# Shaping a minibinder for a bacterial DUF302 protein

The target is a bacterial DUF302 domain-containing protein.

Target sequence: MEPIYTVTTTKSFDEAVKSVEEQTKASGFRVLYIHDVQATLAEKNFKIEPLKILEVCNAKFASNALDIDLVVSLLMPCKINVYSSEGKTLISTIRPTSLASIFNKEEIKTFAEDVEKILINIIDQSH

Starting minibinder: NMLKELARATMADTADFLEEYVEDEADLDEFLNIPYDFNLNPDNDDKQIQALYNIVDALKRIRKKRLSKAHKAKLQAFIKLFDKLAKEIKASQ

The two are predicted to dock like this:
């Protein structure tokens, strides 16, 4: 299975970001922070196409993950990226199961599978 | 399922309202645990119906807090919609 999940959308960049925010909240997650990478780099005289990194989390998810092992904190918060490339808007995340594989623990893998389904649904409902 | 999509959209609208107008961030976090549980159980209608009733109960508790009359009315509208959605999903079983 590919470690990165990506979809292309017919929505504009701004519409896609708004959709991801809405679907995140509909799934019981907070959008903790949105990094406007294009704007940040433009302030430093670097030019890129639009890119936003959305940090998303849920308190119950976080508590459950940390109860397994505090080292899981290295994987948090989950991120969903929206970016423009070659005239297309893309929505992407790294699969929690791919990140969790580095810990080699079955409990972490099972937990990551459950959260991954929610993240993939957020992305699928946003495209 | 259109009823479940409407429920999820209403959950997002409710989260936006709580984030903007309810002072205690713990209330938003406690609320969001219920949509989280709802989305973990996409194929279990009984658990999803119970989550919707749990939302109704959570919003009733929040409505008792110090809020403007207009904000309490908005919460009541959300409460009515979630209650209706729970009943409609149950009726479609």
């Amino acid at each position: 299975m590919e470690p990165i999940y990506t979809v292309t959308t017919t929505k504009s960049f701004d519409e896609a970001v708004k959709s991801v925010e809405e679907q995140t909240k509909a799934s019981g997650f907070r959008v903790l922070y949105i990094h406007d990478v294009q704007a940040t780099l433009a302030e430093k005289n670097f030019k890129i196409e639009p890119l936003k990194i959305l940090e998303v989390c849920n308190a119950k998810f976080a508590s459950n993950a940390l109860d397994i092992d505090l080292v899981v904190s290295l994987l948090m918060p989950c991120k969903i990226n929206v970016y423009s490339s070659e005239g297309k808007t893309l929505i992407s995340t790294i699969r929690p199961t791919s990140l969790a594989s580095i810990f080699n623990k079955e409990e972490i893998k099972t937990f990551a599978e459950d959260v991954e389904k929610i993240l993939i649904n957020i992305i699928d409902q946003s495209h | 399922n259109m009823l479940k999509e409407l429920a999820r959209a209403t959950m997002a609208d409710t989260a936006d309202f709580l984030e903007e107008y309810v002072e205690d961030e713990a209330d938003l976090d406690e609320f969001l645990n219920i949509p989280y549980d709802f989305n973990l159980n996409p194929d279990n209608d009984d658990k999803q119906i119970q989550a919707l009733y749990n939302i109704v109960d959570a919003l009733k508790r929040i409505r008792k807090k110090r809020l403007s009359k207009a904000h309490k009315a908005k919460l009541q509208a959300f409460i009515k919609l979630f209650d209706k959605l729970a009943k409609e999903i149950k009726a479609s079983q």

Every structure and change in binding described here is a computed prediction, not a measurement.

## Along the binder's first two helices

In the starting binder, our first baseline, A15 grazes target K25, E25 forms a salt bridge and a backbone hydrogen bond with target R30, and L40 rests against target D114 and I118. Does combining A15P, E25N and L40M hurt binding?

Yes, predicted binding suffers badly. The mutant has no reliable pose from which to read contacts. Proline may disrupt helix 1, and asparagine lacks the charge that pairs with R30.

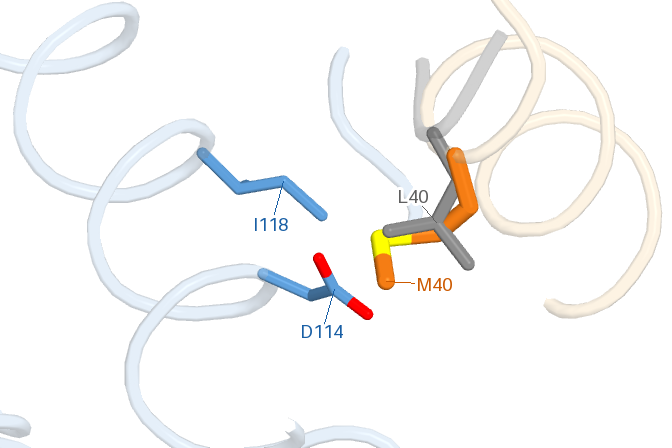
L40M beside target D114 and I118, with the old side chain gray, the new one orange and target residues blue. Only one of the repeated predictions is pictured each time, with dashes for its possible hydrogen bonds; the text follows the consensus of the predictions, so the two can differ.

Binder R8 hydrogen-bonds to target Q23 and S27, while A12 touches target K25 and A26. Binder Y36 nestles among target F29, N58, K60, F61 and I118, near its own L40. Will R8M, A12F, Y36A and L40D make binding worse?

Yes, far worse in the prediction, with no convincing placement on the target. Lost hydrogen bonds, crowding at position 12, the missing ring and an acid near target D114 could all contribute.

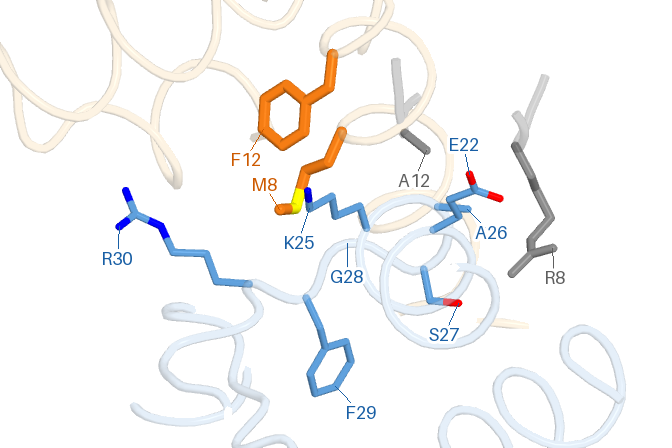
R8M and A12F, overlaid on the baseline pose near target K25, A26 and S27.

Binder M11 only brushes target A26, L28 leans on target R30, and P35 skims target A26, S27 and G28. Where does a mutant with M11F, L28Y and P35V stand against the baseline?

Ahead in predicted binding, so all three replacements carry forward. F11 settles against A26, Y28 keeps the R30 contact, and V35 fits against S27 and G28. Binder A15 takes over from A12 against target K25. Closer packing over the small target residues may explain the gain, as may removing a proline from helix 2.

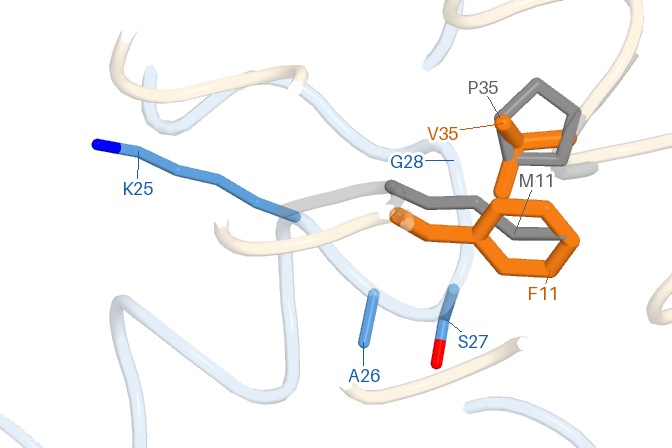
P35V and M11F beside target A26, S27 and G28.

## Around target A26 and S27

Binder N39 hydrogen-bonds to the backbone of target A26 and S27, the stretch that binder R8 and F11 also touch, while E25 pairs with target R30. Do R8E, F11L, E25S and N39H make binding tighter or looser?

Much looser, the prediction says, and no dependable pose emerges. Giving up several polar interactions at once is a plausible cause.

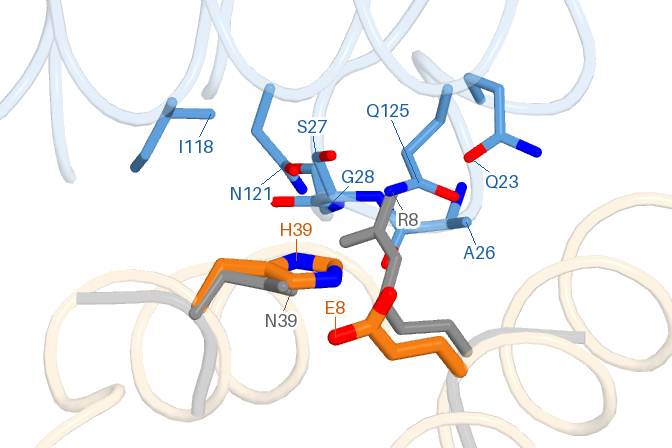
R8E and N39H, overlaid on the baseline pose near target Q23, A26 and S27.

The next mutant also alters the binder's hydrogen-bonding R8 and N39, along with L40, which meets target D114 and I118. Are R8E, N39H and L40I worth making?

Probably not, as predicted binding falls steeply. E8 only grazes target A26 and N121, H39 touches target S27 and I118 without the old hydrogen bonds, and I40 keeps only D114. Binder D16 also ends up near the like-charged target E22. The missing hydrogen bonds are again likely suspects.

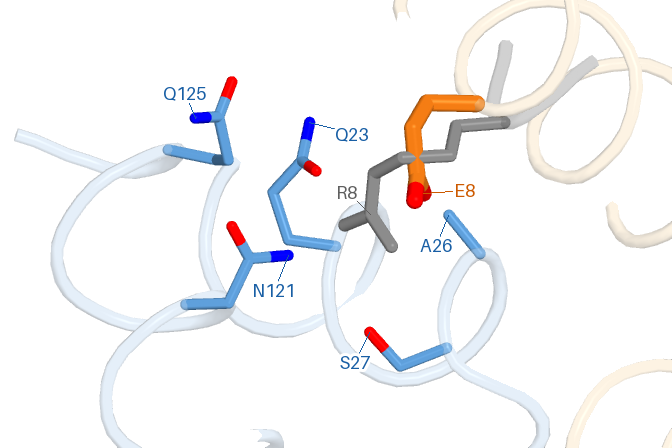
R8E with target Q23, A26, S27 and N121.

Binder E19 forms a salt bridge with target K25, and L32 lies against target G28 and R30 while its backbone bonds to target N58. Binder N39 and L40 meet target S27 and D114, respectively. Would E19D, L32A, N39D and L40E hurt binding?

Yes, modelled binding suffers greatly, and the pose is uncertain. Alanine probably leaves a gap, aspartate cannot donate asparagine's hydrogen bonds, and E40 may repel D114.

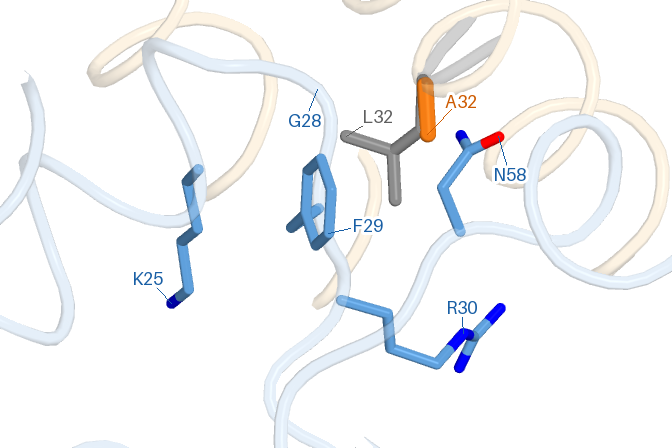
L32A, overlaid on the baseline pose near target G28, R30 and N58.

## The patch at target F29 and F61, and its surroundings

Binder Y36 sits against the patch around target F29 and F61, whereas E5 and Q50 have no lasting target contact. Is a mutant with E5Q, Y36F and Q50E going to bind worse?

No, it is predicted to bind about equally, and the baseline stays. F36 keeps most of the patch, trading target K60 for G28, although binder N33 loses its bond to the K60 backbone. Q5 brushes target Q125, and E50 stays clear. The ring at position 36 seems to matter more than its hydroxyl.

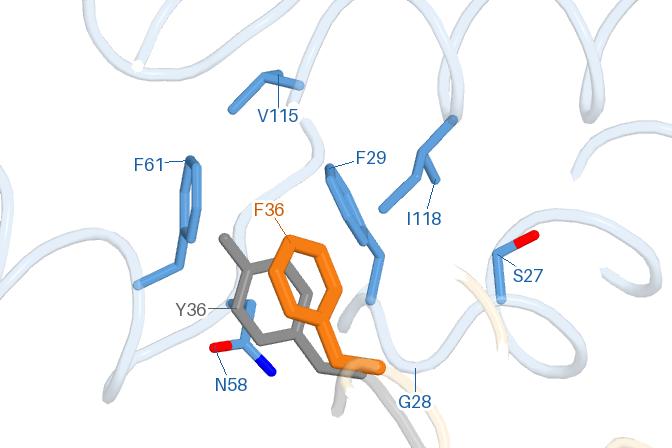
Y36F among target F29, N58, F61 and I118.

Binder A58, in helix 3, makes no regular contact with the target. Where does A58V stand?

Level with the baseline in computed binding, so it is not kept. Valine does not engage the target either, which probably explains the tie.

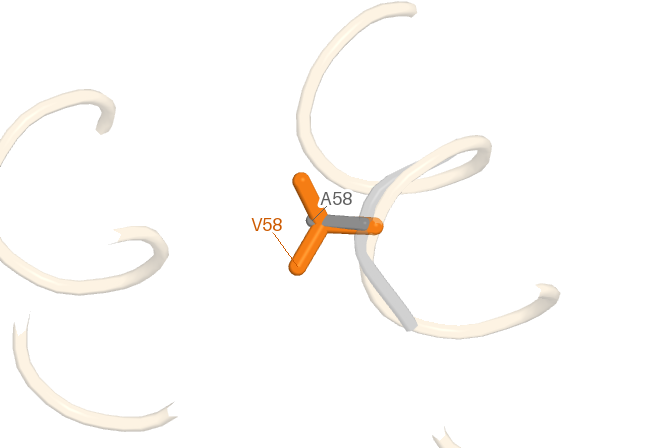
A58V, with no target residue near enough to draw.

In helix 1, binder M2 is off the interface, R8 bonds to target Q23 and S27, and F11 covers target A26. With M2S, R8K and F11Y, is binding tighter or looser?

It is expected to be far looser. S2 remains off the interface and Y11 still covers A26, but K8 only skims target A26 and N121, and binder A12 slips off A26. Positive charge alone may not substitute for arginine's reach and hydrogen bonding, though R8K is not tested by itself.

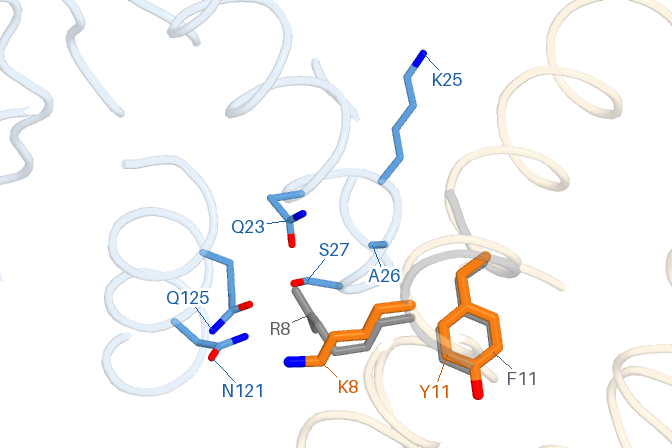
R8K and F11Y near target Q23, A26 and S27.

Binder N33 hydrogen-bonds to target N58 and the backbone of K60, beside the patch that Y36 fills, while R8 holds target Q23 and S27. Is the combination of R8K, N33F and Y36L worthwhile?

Probably not, because binding is predicted to fall. K8 again misses arginine's hydrogen bonds, and F33 merely rests on K60. L36 retains most of the patch, but binder D37 loses its salt bridge to K60. Nonpolar contact apparently fails to make up for those polar interactions.

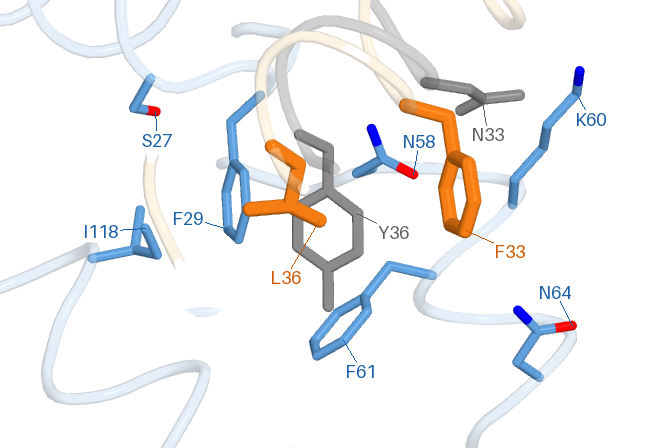
Y36L and N33F beside target F29, N58, K60 and F61.

## Charged and polar positions, on and off the interface

Binder E20 lies in helix 1 with no steady partner on the target. Does E20K hurt binding?

No, it is predicted to help, and this mutant becomes the baseline. K20 has no steady partner either, so the contacts do not explain the gain. Easing repulsion within an acidic stretch of the binder is one possibility.

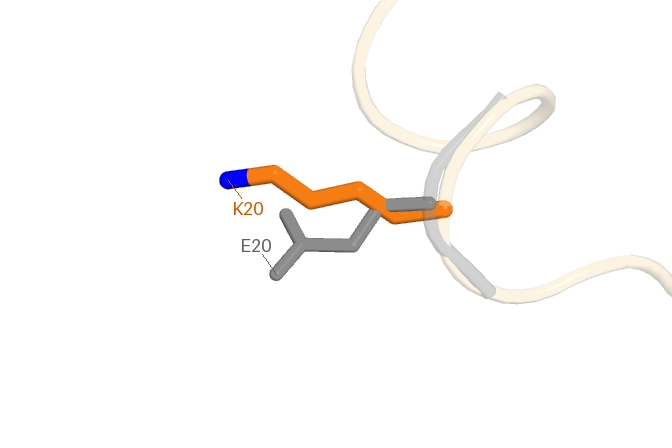
E20K, with no target residue near enough to draw.

In this baseline, binder N33 hydrogen-bonds to target N58 and leans on target K60. Will N33M bind worse?

Yes, far worse by prediction. Methionine touches target A59 and K60 but loses the bond to N58. This lone replacement suggests that the position needs a compact hydrogen-bonding side chain, which also fits the decline of the mutant containing N33F.

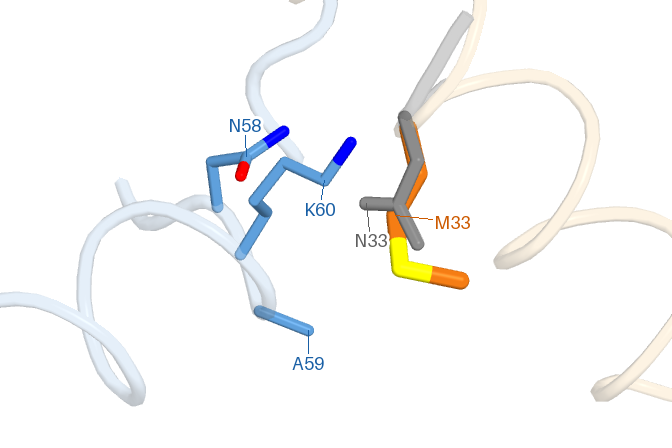
N33M beside target N58, A59 and K60.

Binder F11 and A15 lie against target A26 and K25, respectively, and D29 forms a salt bridge with target R30. Where do F11M, A15K and D29P leave the design?

Far behind the baseline in predicted binding, without a trustworthy pose. K15 may repel K25, while proline removes a partner for R30 and could distort helix 2.

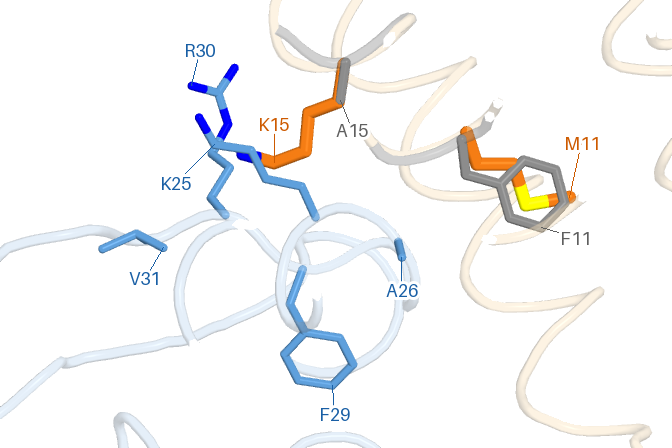
F11M and A15K, overlaid on the baseline pose near target K25, A26 and R30.

Binder R61, in helix 3, has no consistent contact with the target. Does R61K tighten or loosen binding?

Neither, as modelled binding is about the same, and the baseline stands. Lysine keeps the charge and likewise stays off the interface, so the target presumably sees little difference.

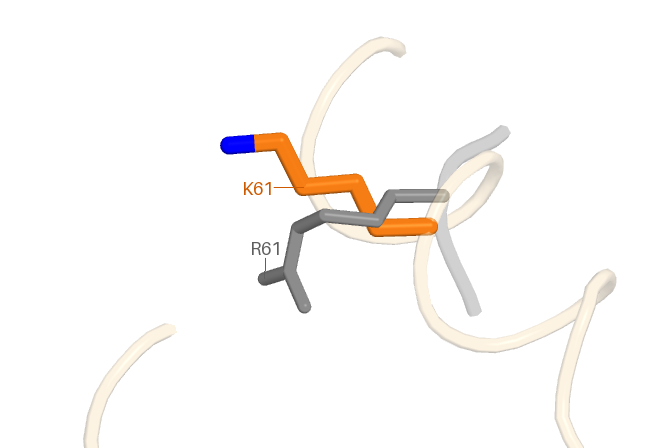
R61K, with no target residue near enough to draw.

## The binder's rings and the edge at target K25

Binder F11 meets target A26, Y28 meets target R30, and Y36 occupies the patch around target F61. Are F11T, Y28W and Y36F worth making together?

Probably not, since a large drop in binding is predicted and no clear pose remains. Y36F was tolerated in an earlier mutant, so suspicion falls on the small threonine or the bulky tryptophan.

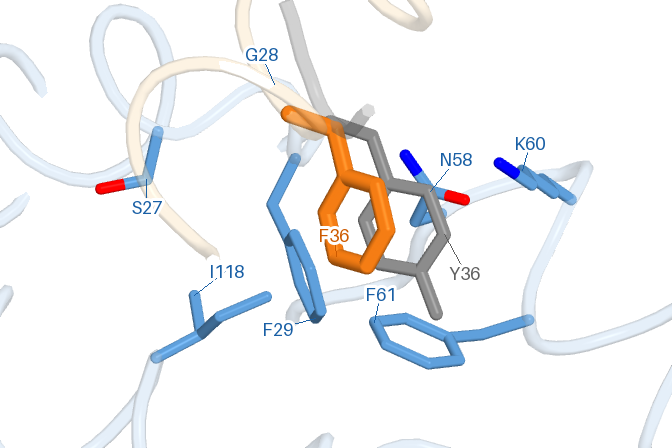
Y36F with target F29, N58, K60, F61 and I118.

Binder D16 and E19 form salt bridges with target K25, while Y28 and Y36 lie against target R30 and the F61 patch, respectively. Do D16S, E19M, Y28F and Y36W hurt binding?

Yes, computed binding suffers severely, and the mutant cannot be placed with confidence. K25 loses its acidic partners, and tryptophan may be too large for the patch.

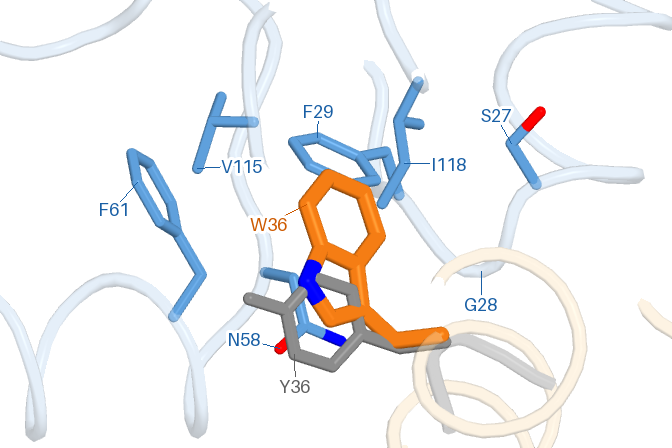
Y36W, overlaid on the baseline pose near target F29, F61 and I118.

Binder D16 pairs with target K25, whereas A73, F82 and S92 in helix 4 have no stable target contacts. Is a mutant with D16S, A73K, F82L and S92E going to bind worse?

No, it is predicted to bind better, and all four replacements are kept. S16 hydrogen-bonds to K25, which keeps its salt bridge with binder E19. The helix 4 residues stay off the interface, and binder N39 loses its bond to the backbone of target S27. These contacts do not readily explain the gain, and no single replacement can take the credit.

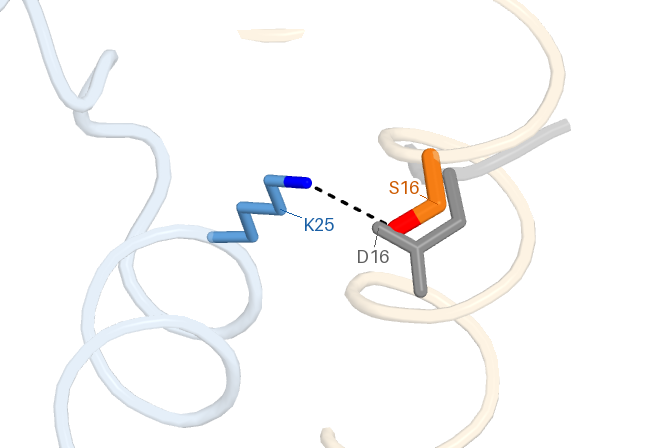
D16S beside target K25.

## What this target wants from a binder

The best design carries M11F, D16S, E20K, L28Y, P35V, A73K, F82L and S92E. It has a confidently modelled interface and is predicted to bind far better than the starting design.

Final sequence: NMLKELARATFADTASFLEKYVEDEADYDEFLNIVYDFNLNPDNDDKQIQALYNIVDALKRIRKKRLSKAHKKKLQAFIKLLDKLAKEIKAEQ

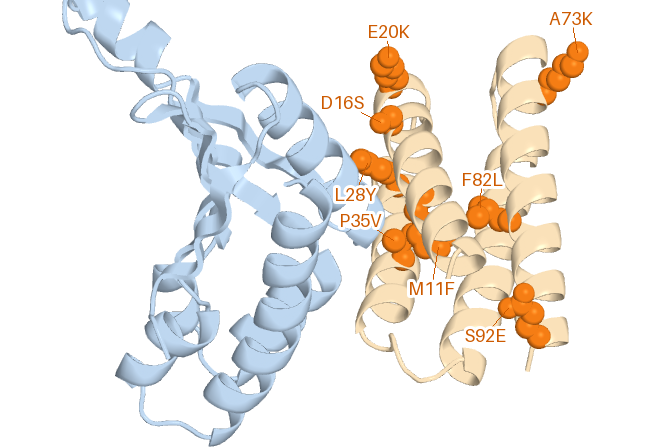
The final complex, with the target pale blue, the binder pale orange and side chains that differ from the start as orange spheres.

The predictions favor keeping the binder's hydrogen-bonding side chains: R8 for target Q23 and S27, N33 for target N58, and N39 for the backbone of target A26. The evidence is cleanest for N33, the only one replaced alone.

They also favor close packing, with binder F11 on target A26, Y28 and L32 on target R30, V35 on target S27 and G28, and L40 on target I118. At binder position 36, either tyrosine or phenylalanine appears to suit the patch around target F29 and F61.

The target's positive charges are best met by acids in these models: binder E19 for K25, E25 and D29 for R30, and D37 for K60. Serine can serve at binder position 16 with E19 in place, and changes off the interface can help, as E20K shows.

The predictions argue against swapping hydrogen bonds for nonpolar contact. Less certainly, because these replacements came in groups, they also disfavor lysine at binder position 8 or 15, new prolines in the interface helices, acids at position 40, and very small or oversized side chains at position 36.